Client: The target is a bacterial HAD-IA family hydrolase: MSADLIQLSDSLDPPRLVIFDCDGTLVDSQHHIVSAMHSAFAANGLVLPDADAVRRTVGLPLEVAIEHLLLPLGSPALNPVVHAYKTAAIAQRLEPDHHEPLFPGLVATLDRLEQAGFLLGVATGKARRGLNYTLATHSLTERFITLQTCDVVANGKPAPDMVLQAMAETGAVPASTIVVGDTTYDMEMARNAGVQAIGVAWGYHDEQILLETGAASIIKNFGELPDLVIELLTRSSSAA

The starting nanobody, numbered sequentially, is: EVQLVESGGGLVQAGGSLRLSCVASGIDVGKNRIAWYRQPPGNERDWVATIFSRKILYADSVKGRFTVSRDNAKNTLYLQMNSLEPEDTATYYCWDQDDVIWGQGTLVTVSS

The two are predicted to dock like this:
């Protein structure tokens, strides 16, 4: 029965939206990202970047991340390395035991947010193909009403474009929206969109720099998130 | 091949109604994140409504006037537009967020 649709949000209030980064926030992806980057540099006869240098670029659009890693080498041609990375990433996804585990407590936290009436979204430096694979692998494809990826916006993180688009296509407003991420790029993206941000302590960037870059709070585990989101959105309303 | 084909546009007087169709092929309209957008003449595309699974969201400017429905057997979305205003004049598009595909659009003109 295709006519039995329900409205997701109350028509009197803007919907409440929580937007998550993917790599380093939802999934522990560092091994596969470093491995694909090393394969890409090796395929092009280049000195391999340090794993730490690679990890610091996670969250940026792929071309920007690789450009940063090529700069110390005298900026060799970008496109062959980007192509080799994409090839390696696709090859990894075809391996029988490819796995990027979810961070603990994620699924229960998404359930609690949904039960509290929140809409959920993703804003990621991944391309759509990579995000679709990750969500399908973890049976999360149907959990998010808006997916924002680097290949569908004009400007990736730290520009606000992904957050602005997620709000635009859900009817959410900055006062009812929170970004959850693990890097300064997520914090800056949120600030540039006029949206509050929560940092996670388990990802690619340190807690202290996330706070300095504008995180309203830091969580140590996902179980803390639902009550904190409600508190932050209520606190803003009370302060008015 | 994924395709979205909109139809049902036309000229209507203010206060009137139209129903737009978006026929999908190559996807399951019941499973993808699909939206209606509109592009007023000389302006950027504006979000109208999003449908995903059994959930629908509407832009404030169309709430109470526009209704989205879905016929899974025909793999078709509908946009019922009532109480049309001249400001609703636009080319209306389907957008499949999952596949990053736009339809070609159908023009709606609301005369005063």
């Amino acid at each position: 029965m295709s006519a039995d649709l329900i409205q997701l949000s109350d028509s009197l209030d803007p919907p409440r939206l929580v937007i998550f980064d993917c790599d380093g926030t939802l999934v522990d992806s560092q091994h596969h990202i470093v491995s694909a980057m090393h394969s890409a540099f090796a395929a092009n006869g280049l000195v391999l970047p340090d794993a730490d240098a690679v990890r610091r670029t996670v969250g940026l659009p792929l071309e920007v991340a690789i450009e940063h890693l090529l700069l110390p080498l005298g900026s060799p041609a970008l496109n062959p390395v980007v192509h080799a990375y994409k090839t390696a990433a696709i090859a990894q996804r075809l391996e029988p035991d490819h796995h990027e585990p979810l961070f603990p407590g994620l699924v229960a936290t998404l359930d609690r947010l949904e039960q509290a009436g929140f809409l959920l979204g993703v804003a990621t430096g991944k391309a759509r193909r990579g995000l679709n694979y990750t969500l399908a692998t973890h049976s999360l494809t149907e959990r998010f009403i808006t997916l924002q990826t680097c290949d569908v916006v004009a400007n990736g993180k730290p520009a606000p474009d992904m957050v602005l688009q997620a709000m635009a296509e859900t009817g959410a407003v900055p006062a009812s929206t929170i970004v959850v991420g693990d890097t300064t790029y997520d914090m800056e993206m949120a600030r540039n969109a006029g949206v509050q941000a929560i940092g996670v302590a388990w990802g690619y960037h340190d807690e202290q720099i996330l706070l300095e870059t504008g995180a309203a709070s830091i969580i140590k585990n996902f179980g803390e998130l639902p009550d904190l989101v409600i508190e932050l959105l209520t606190r803003s309303s009370s302060a008015a | 091949e994924v395709q979205l084909v909109e139809s049902g546009g036309g000229l209507v007087q203010a206060g009137g109604s139209l129903r737009l169709s978006c026929v999908a092929s190559g996807i399951d309209v019941g499973k993808n994140r699909i939206a209606w957008y509109r592009q007023p003449p000389g302006n950027e595309r504006d979000w109208v409504a999003t449908i995903f699974s059994r959930k629908i969201l509407y832009a404030d400017s169309v709430k109470g006037r526009f209704t989205v429905s879905r016929d899974n057997a025909k793999n078709t979305l509908y946009l019922q537009m009532n109480s049309l205003e001249p400001e609703d004049t636009a080319t209306y598009y389907c957008w499949d967020q999952d596949d990053v595909i736009w339809g070609q659009g159908t023009l709606v003109t609301v005369s005063s």

Consultant: All structures and binding effects here are computed estimates, untested by experiment.

Client: Round one is Q97N in CDR3. Q97 contacts target T146 and hydrogen-bonds with R128, L147 and E169. How should the variant rank against the start?

Consultant: Above it in predicted binding, so it becomes the incumbent. N97 gives up T146 but keeps those hydrogen bonds. The shorter amide may hold them with less strain.

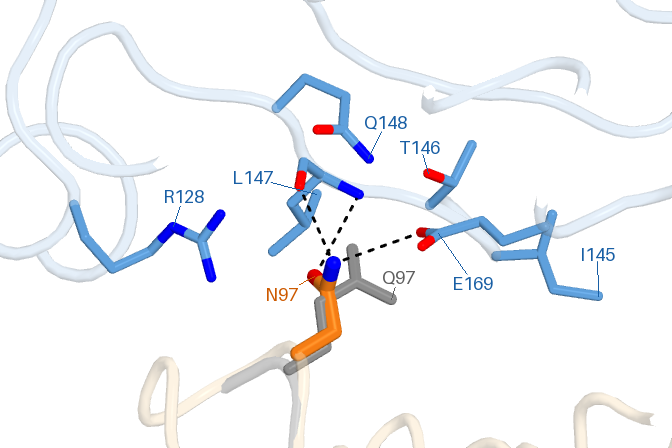
Q97N near target R128, L147 and E169, with the old side chain gray, the new one orange and target residues blue. Dashes in these pictures mark polar contacts in a single prediction; the discussion ignores those that don't recur across predictions.

Client: In CDR1, R33 hydrogen-bonds to the backbone of target T141 and F144 and rests against I145 and L147. Would R33K lose grip?

Consultant: Yes, its predicted grip loosens greatly. Lysine loses the F144 bond, and binder N97 loses its bond to target L147. Charge alone seems insufficient: arginine's branched tip can bridge backbone carbonyls that lysine struggles to span.

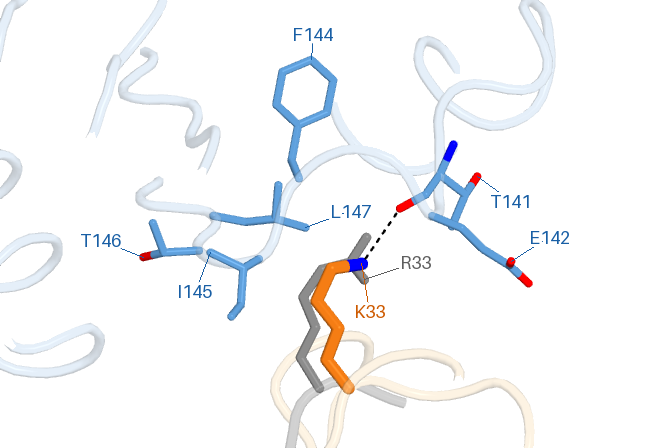
R33K beside target T141, F144, I145 and L147.

Client: In CDR2, T50 touches target I145 and bonds to E169's backbone, while L57 nestles among target L8, L119, I145 and T170. Would T50D with L57F bind any differently?

Consultant: Yes, far more weakly by prediction, with no reliable placement on the target. Aspartate near E169 could be repelled, and phenylalanine could crowd the hydrophobic patch, but their effects cannot be separated.

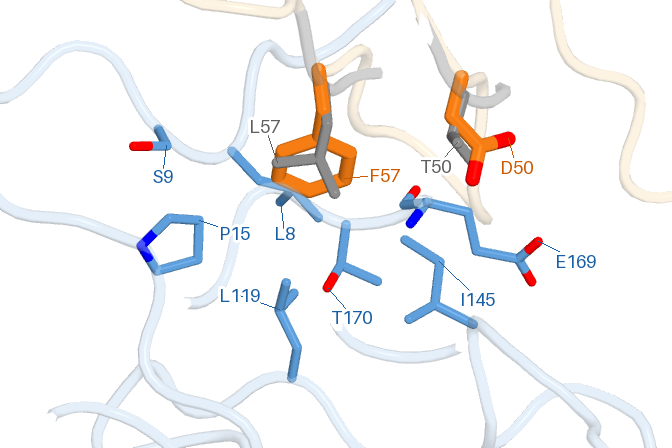
T50D and L57F, laid onto the earlier pose, near target L119, I145 and E169.

Client: R33E with T50R changes both backbone-binding residues just discussed. Where does it rank?

Consultant: Far below the incumbent in predicted binding, and its position is uncertain. Glutamate cannot donate arginine's hydrogen bonds, and arginine may be too large for threonine's space. Either could be responsible.

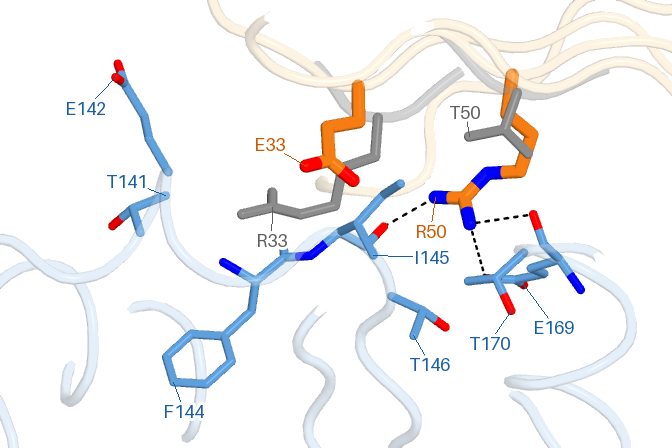
R33E and T50R near target T141, F144, I145 and E169.

Client: V100 in CDR3 lies against target V152. Would V100W loosen the grip?

Consultant: Yes, sharply, the modelling suggests. Tryptophan still touches V152, but binder Y37 loses its hydrogen bond to target E169, which binder W95 now contacts. The bulky ring may disturb that neighborhood.

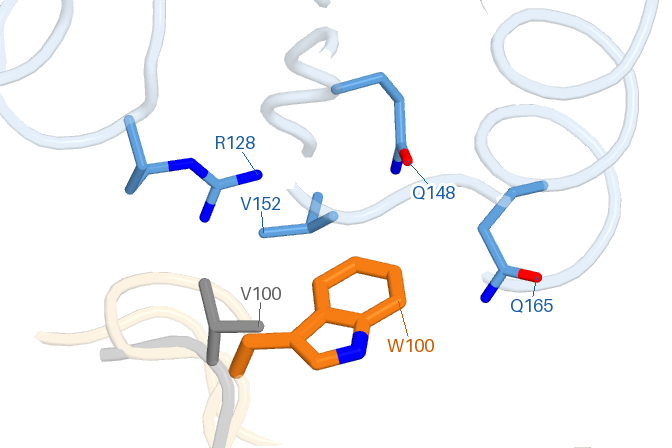
V100W near target R128, V152 and Q165.

Client: F52 in CDR2 covers target E142, F144 and I145, and N97 bonds with R128, L147 and E169. Would F52L with N97D change binding?

Consultant: Yes, it is predicted to be much weaker, without a dependable binding arrangement. Leucine offers less surface, while aspartate replaces a hydrogen-bond donor with negative charge beside E169. Both could contribute.

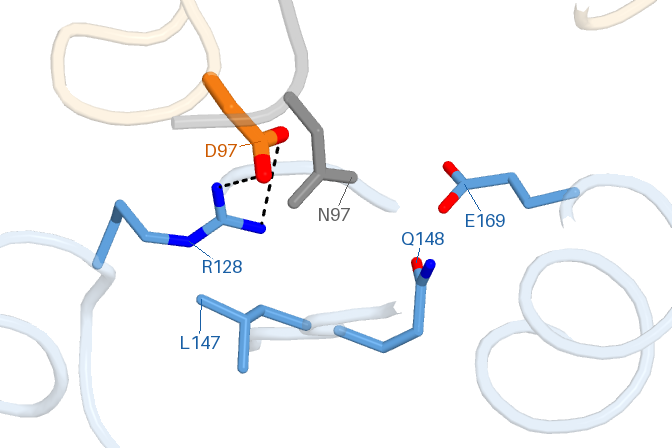
N97D near target R128, L147 and E169.

Client: How does T50A rank, changing only the threonine that meets target I145 and E169?

Consultant: Far lower in predicted binding. Alanine merely grazes E169. Threonine probably earns its place twice, with a hydroxyl for the backbone bond and a methyl for I145.

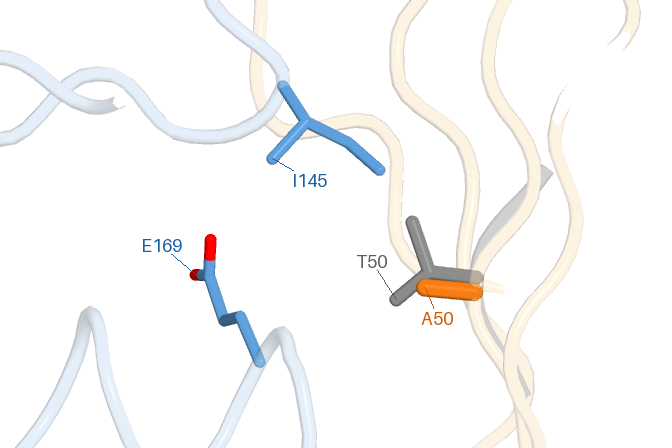
T50A beside target I145 and E169.

Client: Would R33F, replacing the arginine bonded to target T141 and F144, lose grip?

Consultant: Yes, a large loss is predicted, and no convincing pose emerges. A ring might suit target I145 and L147, but it cannot supply those hydrogen bonds.

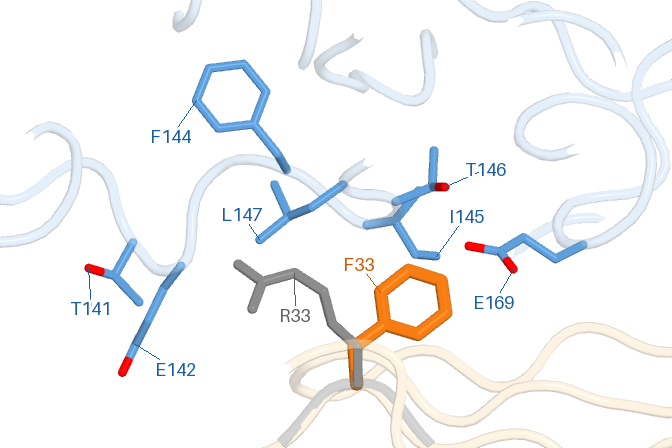
R33F, laid onto the earlier pose, near target T141, F144, I145 and L147.

Client: I56 in CDR2 pairs backbone to backbone with target I6 and L8 and touches Q7. L57 sits against the patch around target L119. Would I56M with L57D bind differently?

Consultant: Yes, far more weakly in the model, which cannot place it with confidence. Burying aspartate among hydrophobic groups is plausibly costly, though methionine might also unsettle the backbone pairing.

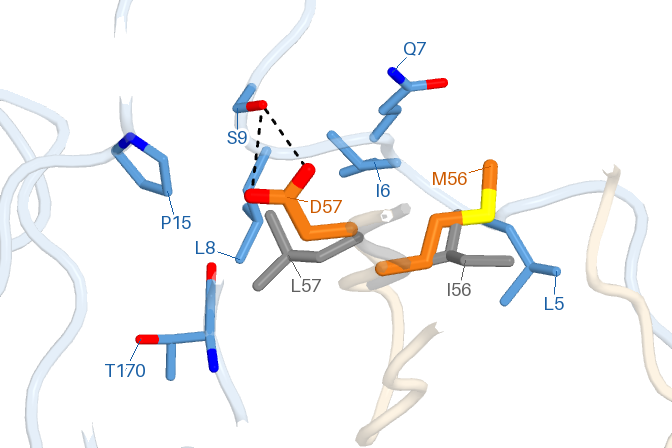
I56M and L57D near target I6, Q7, L8 and T170.

Client: L57Y alters that same leucine, and comes with D98N in CDR3, where D98 only brushes target R128 and N132. How does the pair rank?

Consultant: Below the incumbent in predicted binding. Tyrosine keeps target L119 and I145 but loses L8 and T170, while N98 stays peripheral. Binder R70 gains a salt bridge to target D4, but contacts with L5 and Q7 disappear. The larger ring may displace the target's N-terminal stretch, though D98N could contribute.

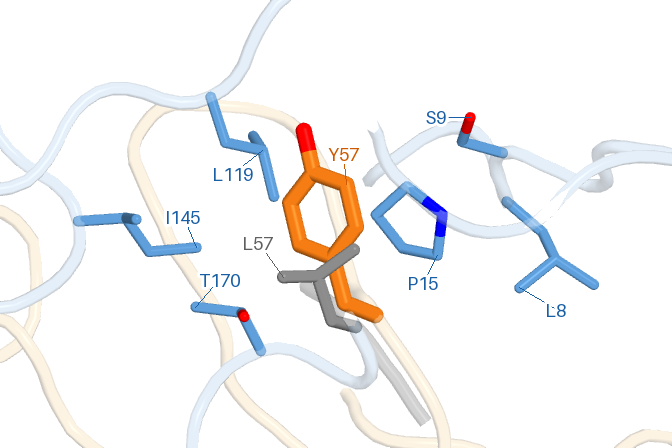
L57Y among target L8, L119, I145 and T170.

Client: I34 in CDR1 has no lasting target contact, and S53 in CDR2 skims target L5. Would I34L with S53R lose grip?

Consultant: No, its predicted grip tightens, and both mutations enter the incumbent. R53 lies against target E142 and forms a salt bridge, although binder I51 and L57 lose target L5 and I145, respectively. The charge pairing is a plausible cause, but L34, still without steady contact, could help indirectly.

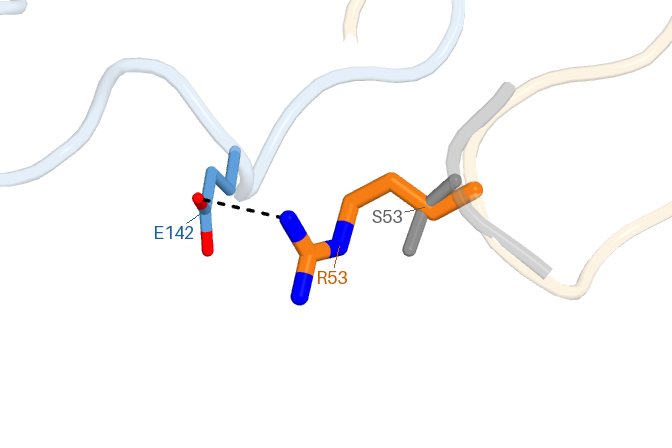
S53R beside target E142.

Client: Would F52G, removing the ring over target E142, F144 and I145, make a difference?

Consultant: Yes, predicted binding is much weaker. Glycine hardly reaches I145, so lost packing is the likely cost. Elsewhere, binder R54 gains a salt bridge with target E114 but also approaches the like-charged R143.

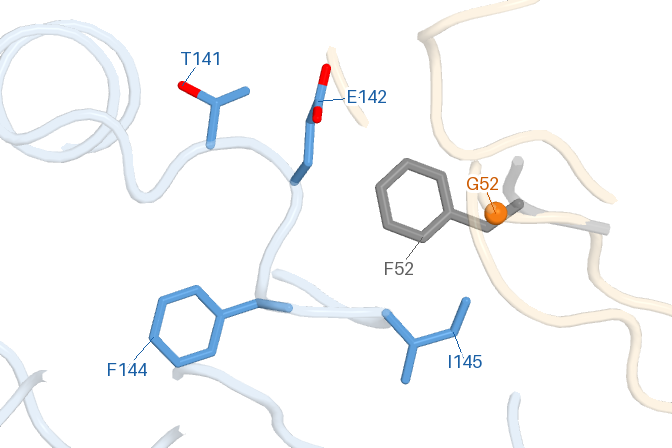
F52G near target E142, F144 and I145.

Client: F52I changes that ring too, alongside Y58G in CDR2, where Y58 lightly touches target S9. Where does this rank?

Consultant: Far below the incumbent, by prediction. Isoleucine retains E142 and I145 but misses F144, and G58 just grazes target L8. A flat ring may fit better at 52, though glycine could also loosen the binder's backbone.

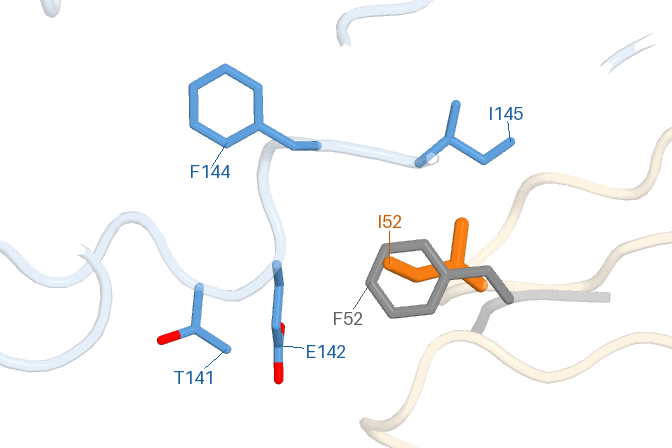
F52I near target E142, F144 and I145.

Client: R33G with N97Q changes the residues bonded to target T141 and F144, and to R128, L147 and E169. Would the grip suffer?

Consultant: Yes, severely in the prediction, leaving no trustworthy pose. The starting design accommodates Q97, so I suspect mainly the missing arginine, though this pair does not isolate it.

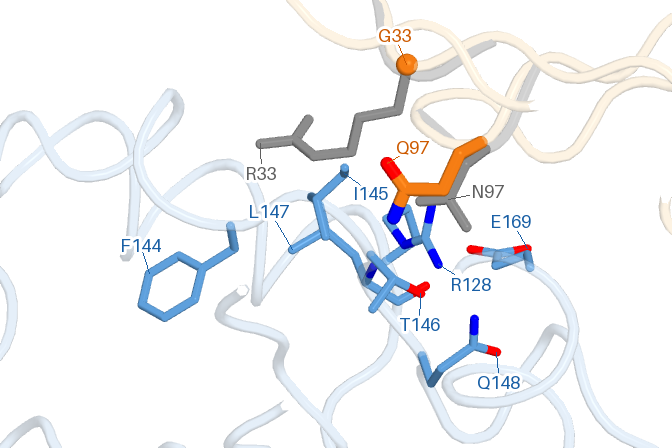
R33G and N97Q, laid onto the earlier pose, near target R128, F144, L147 and E169.

Client: Would Y58D, at the tyrosine that brushes target S9, bind any differently?

Consultant: No, predicted binding is essentially unchanged, and the incumbent stays. D58 hydrogen-bonds to target Q7 and S9, while binder D98 loses a backbone bond to target R128. New bonds at an edge may simply replace bonds to water.

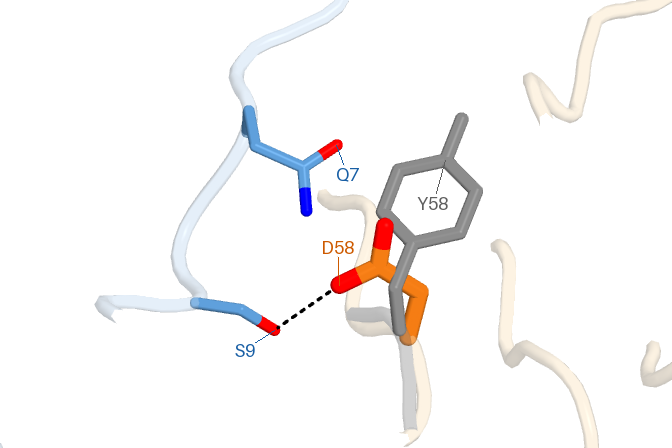
Y58D beside target Q7 and S9.

Client: R33 bonds to target T141 and F144, and R53 pairs with E142. How does R33M with R53L rank?

Consultant: Far lower in predicted binding. Methionine still touches target I145 and L147, and leucine touches E142, but the hydrogen bonds and salt bridge vanish. Binder T50 also loses its bond to target E169. Hydrophobic contact apparently cannot replace both arginines' polar interactions.

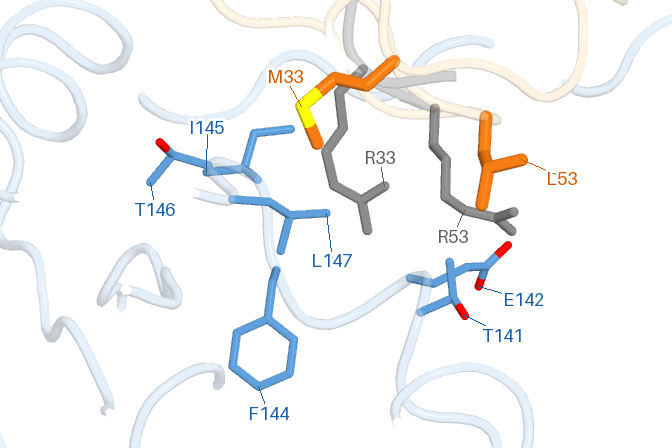
R33M and R53L near target T141, E142, F144 and I145.

Client: Which design is best overall?

Consultant: The one carrying I34L, S53R and Q97N, predicted to bind far better than the start, with a confidently modelled interface: EVQLVESGGGLVQAGGSLRLSCVASGIDVGKNRLAWYRQPPGNERDWVATIFRRKILYADSVKGRFTVSRDNAKNTLYLQMNSLEPEDTATYYCWDNDDVIWGQGTLVTVSS

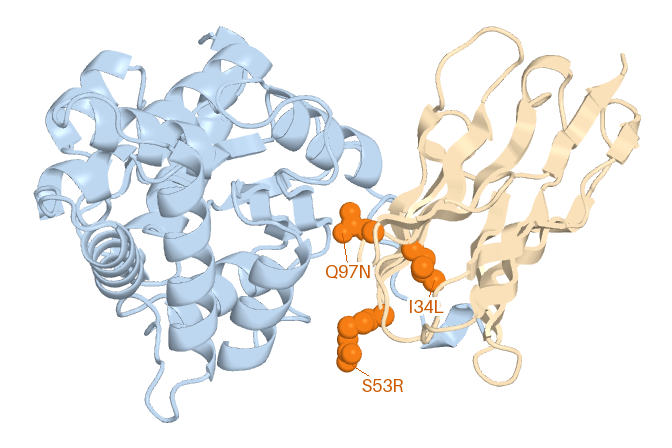
The final complex, target pale blue and binder pale orange, with side chains that differ from the start as orange spheres.

Client: What does this target want from a binder?

Consultant: The predictions favor a close fit along target residues 141 to 147: arginine at binder position 33 to bond with the backbone, phenylalanine at 52 for packing, and probably arginine at 53 for target E142. They also favor hydrogen bonds around target E169, supplied by binder Y37, W47, T50, W95 and N97, with threonine preferred to alanine at 50 and asparagine to glutamine at 97. Modest hydrophobic side chains appear to suit binder 57, against target L119 and T170, and 100, against V152.

The predictions argue against replacing binder R33, even with lysine, shrinking T50 or F52, or putting tryptophan at 100. More tentatively, since these mutations come in pairs, they disfavor aspartate at 50, 57 or 97 and aromatic rings at 57.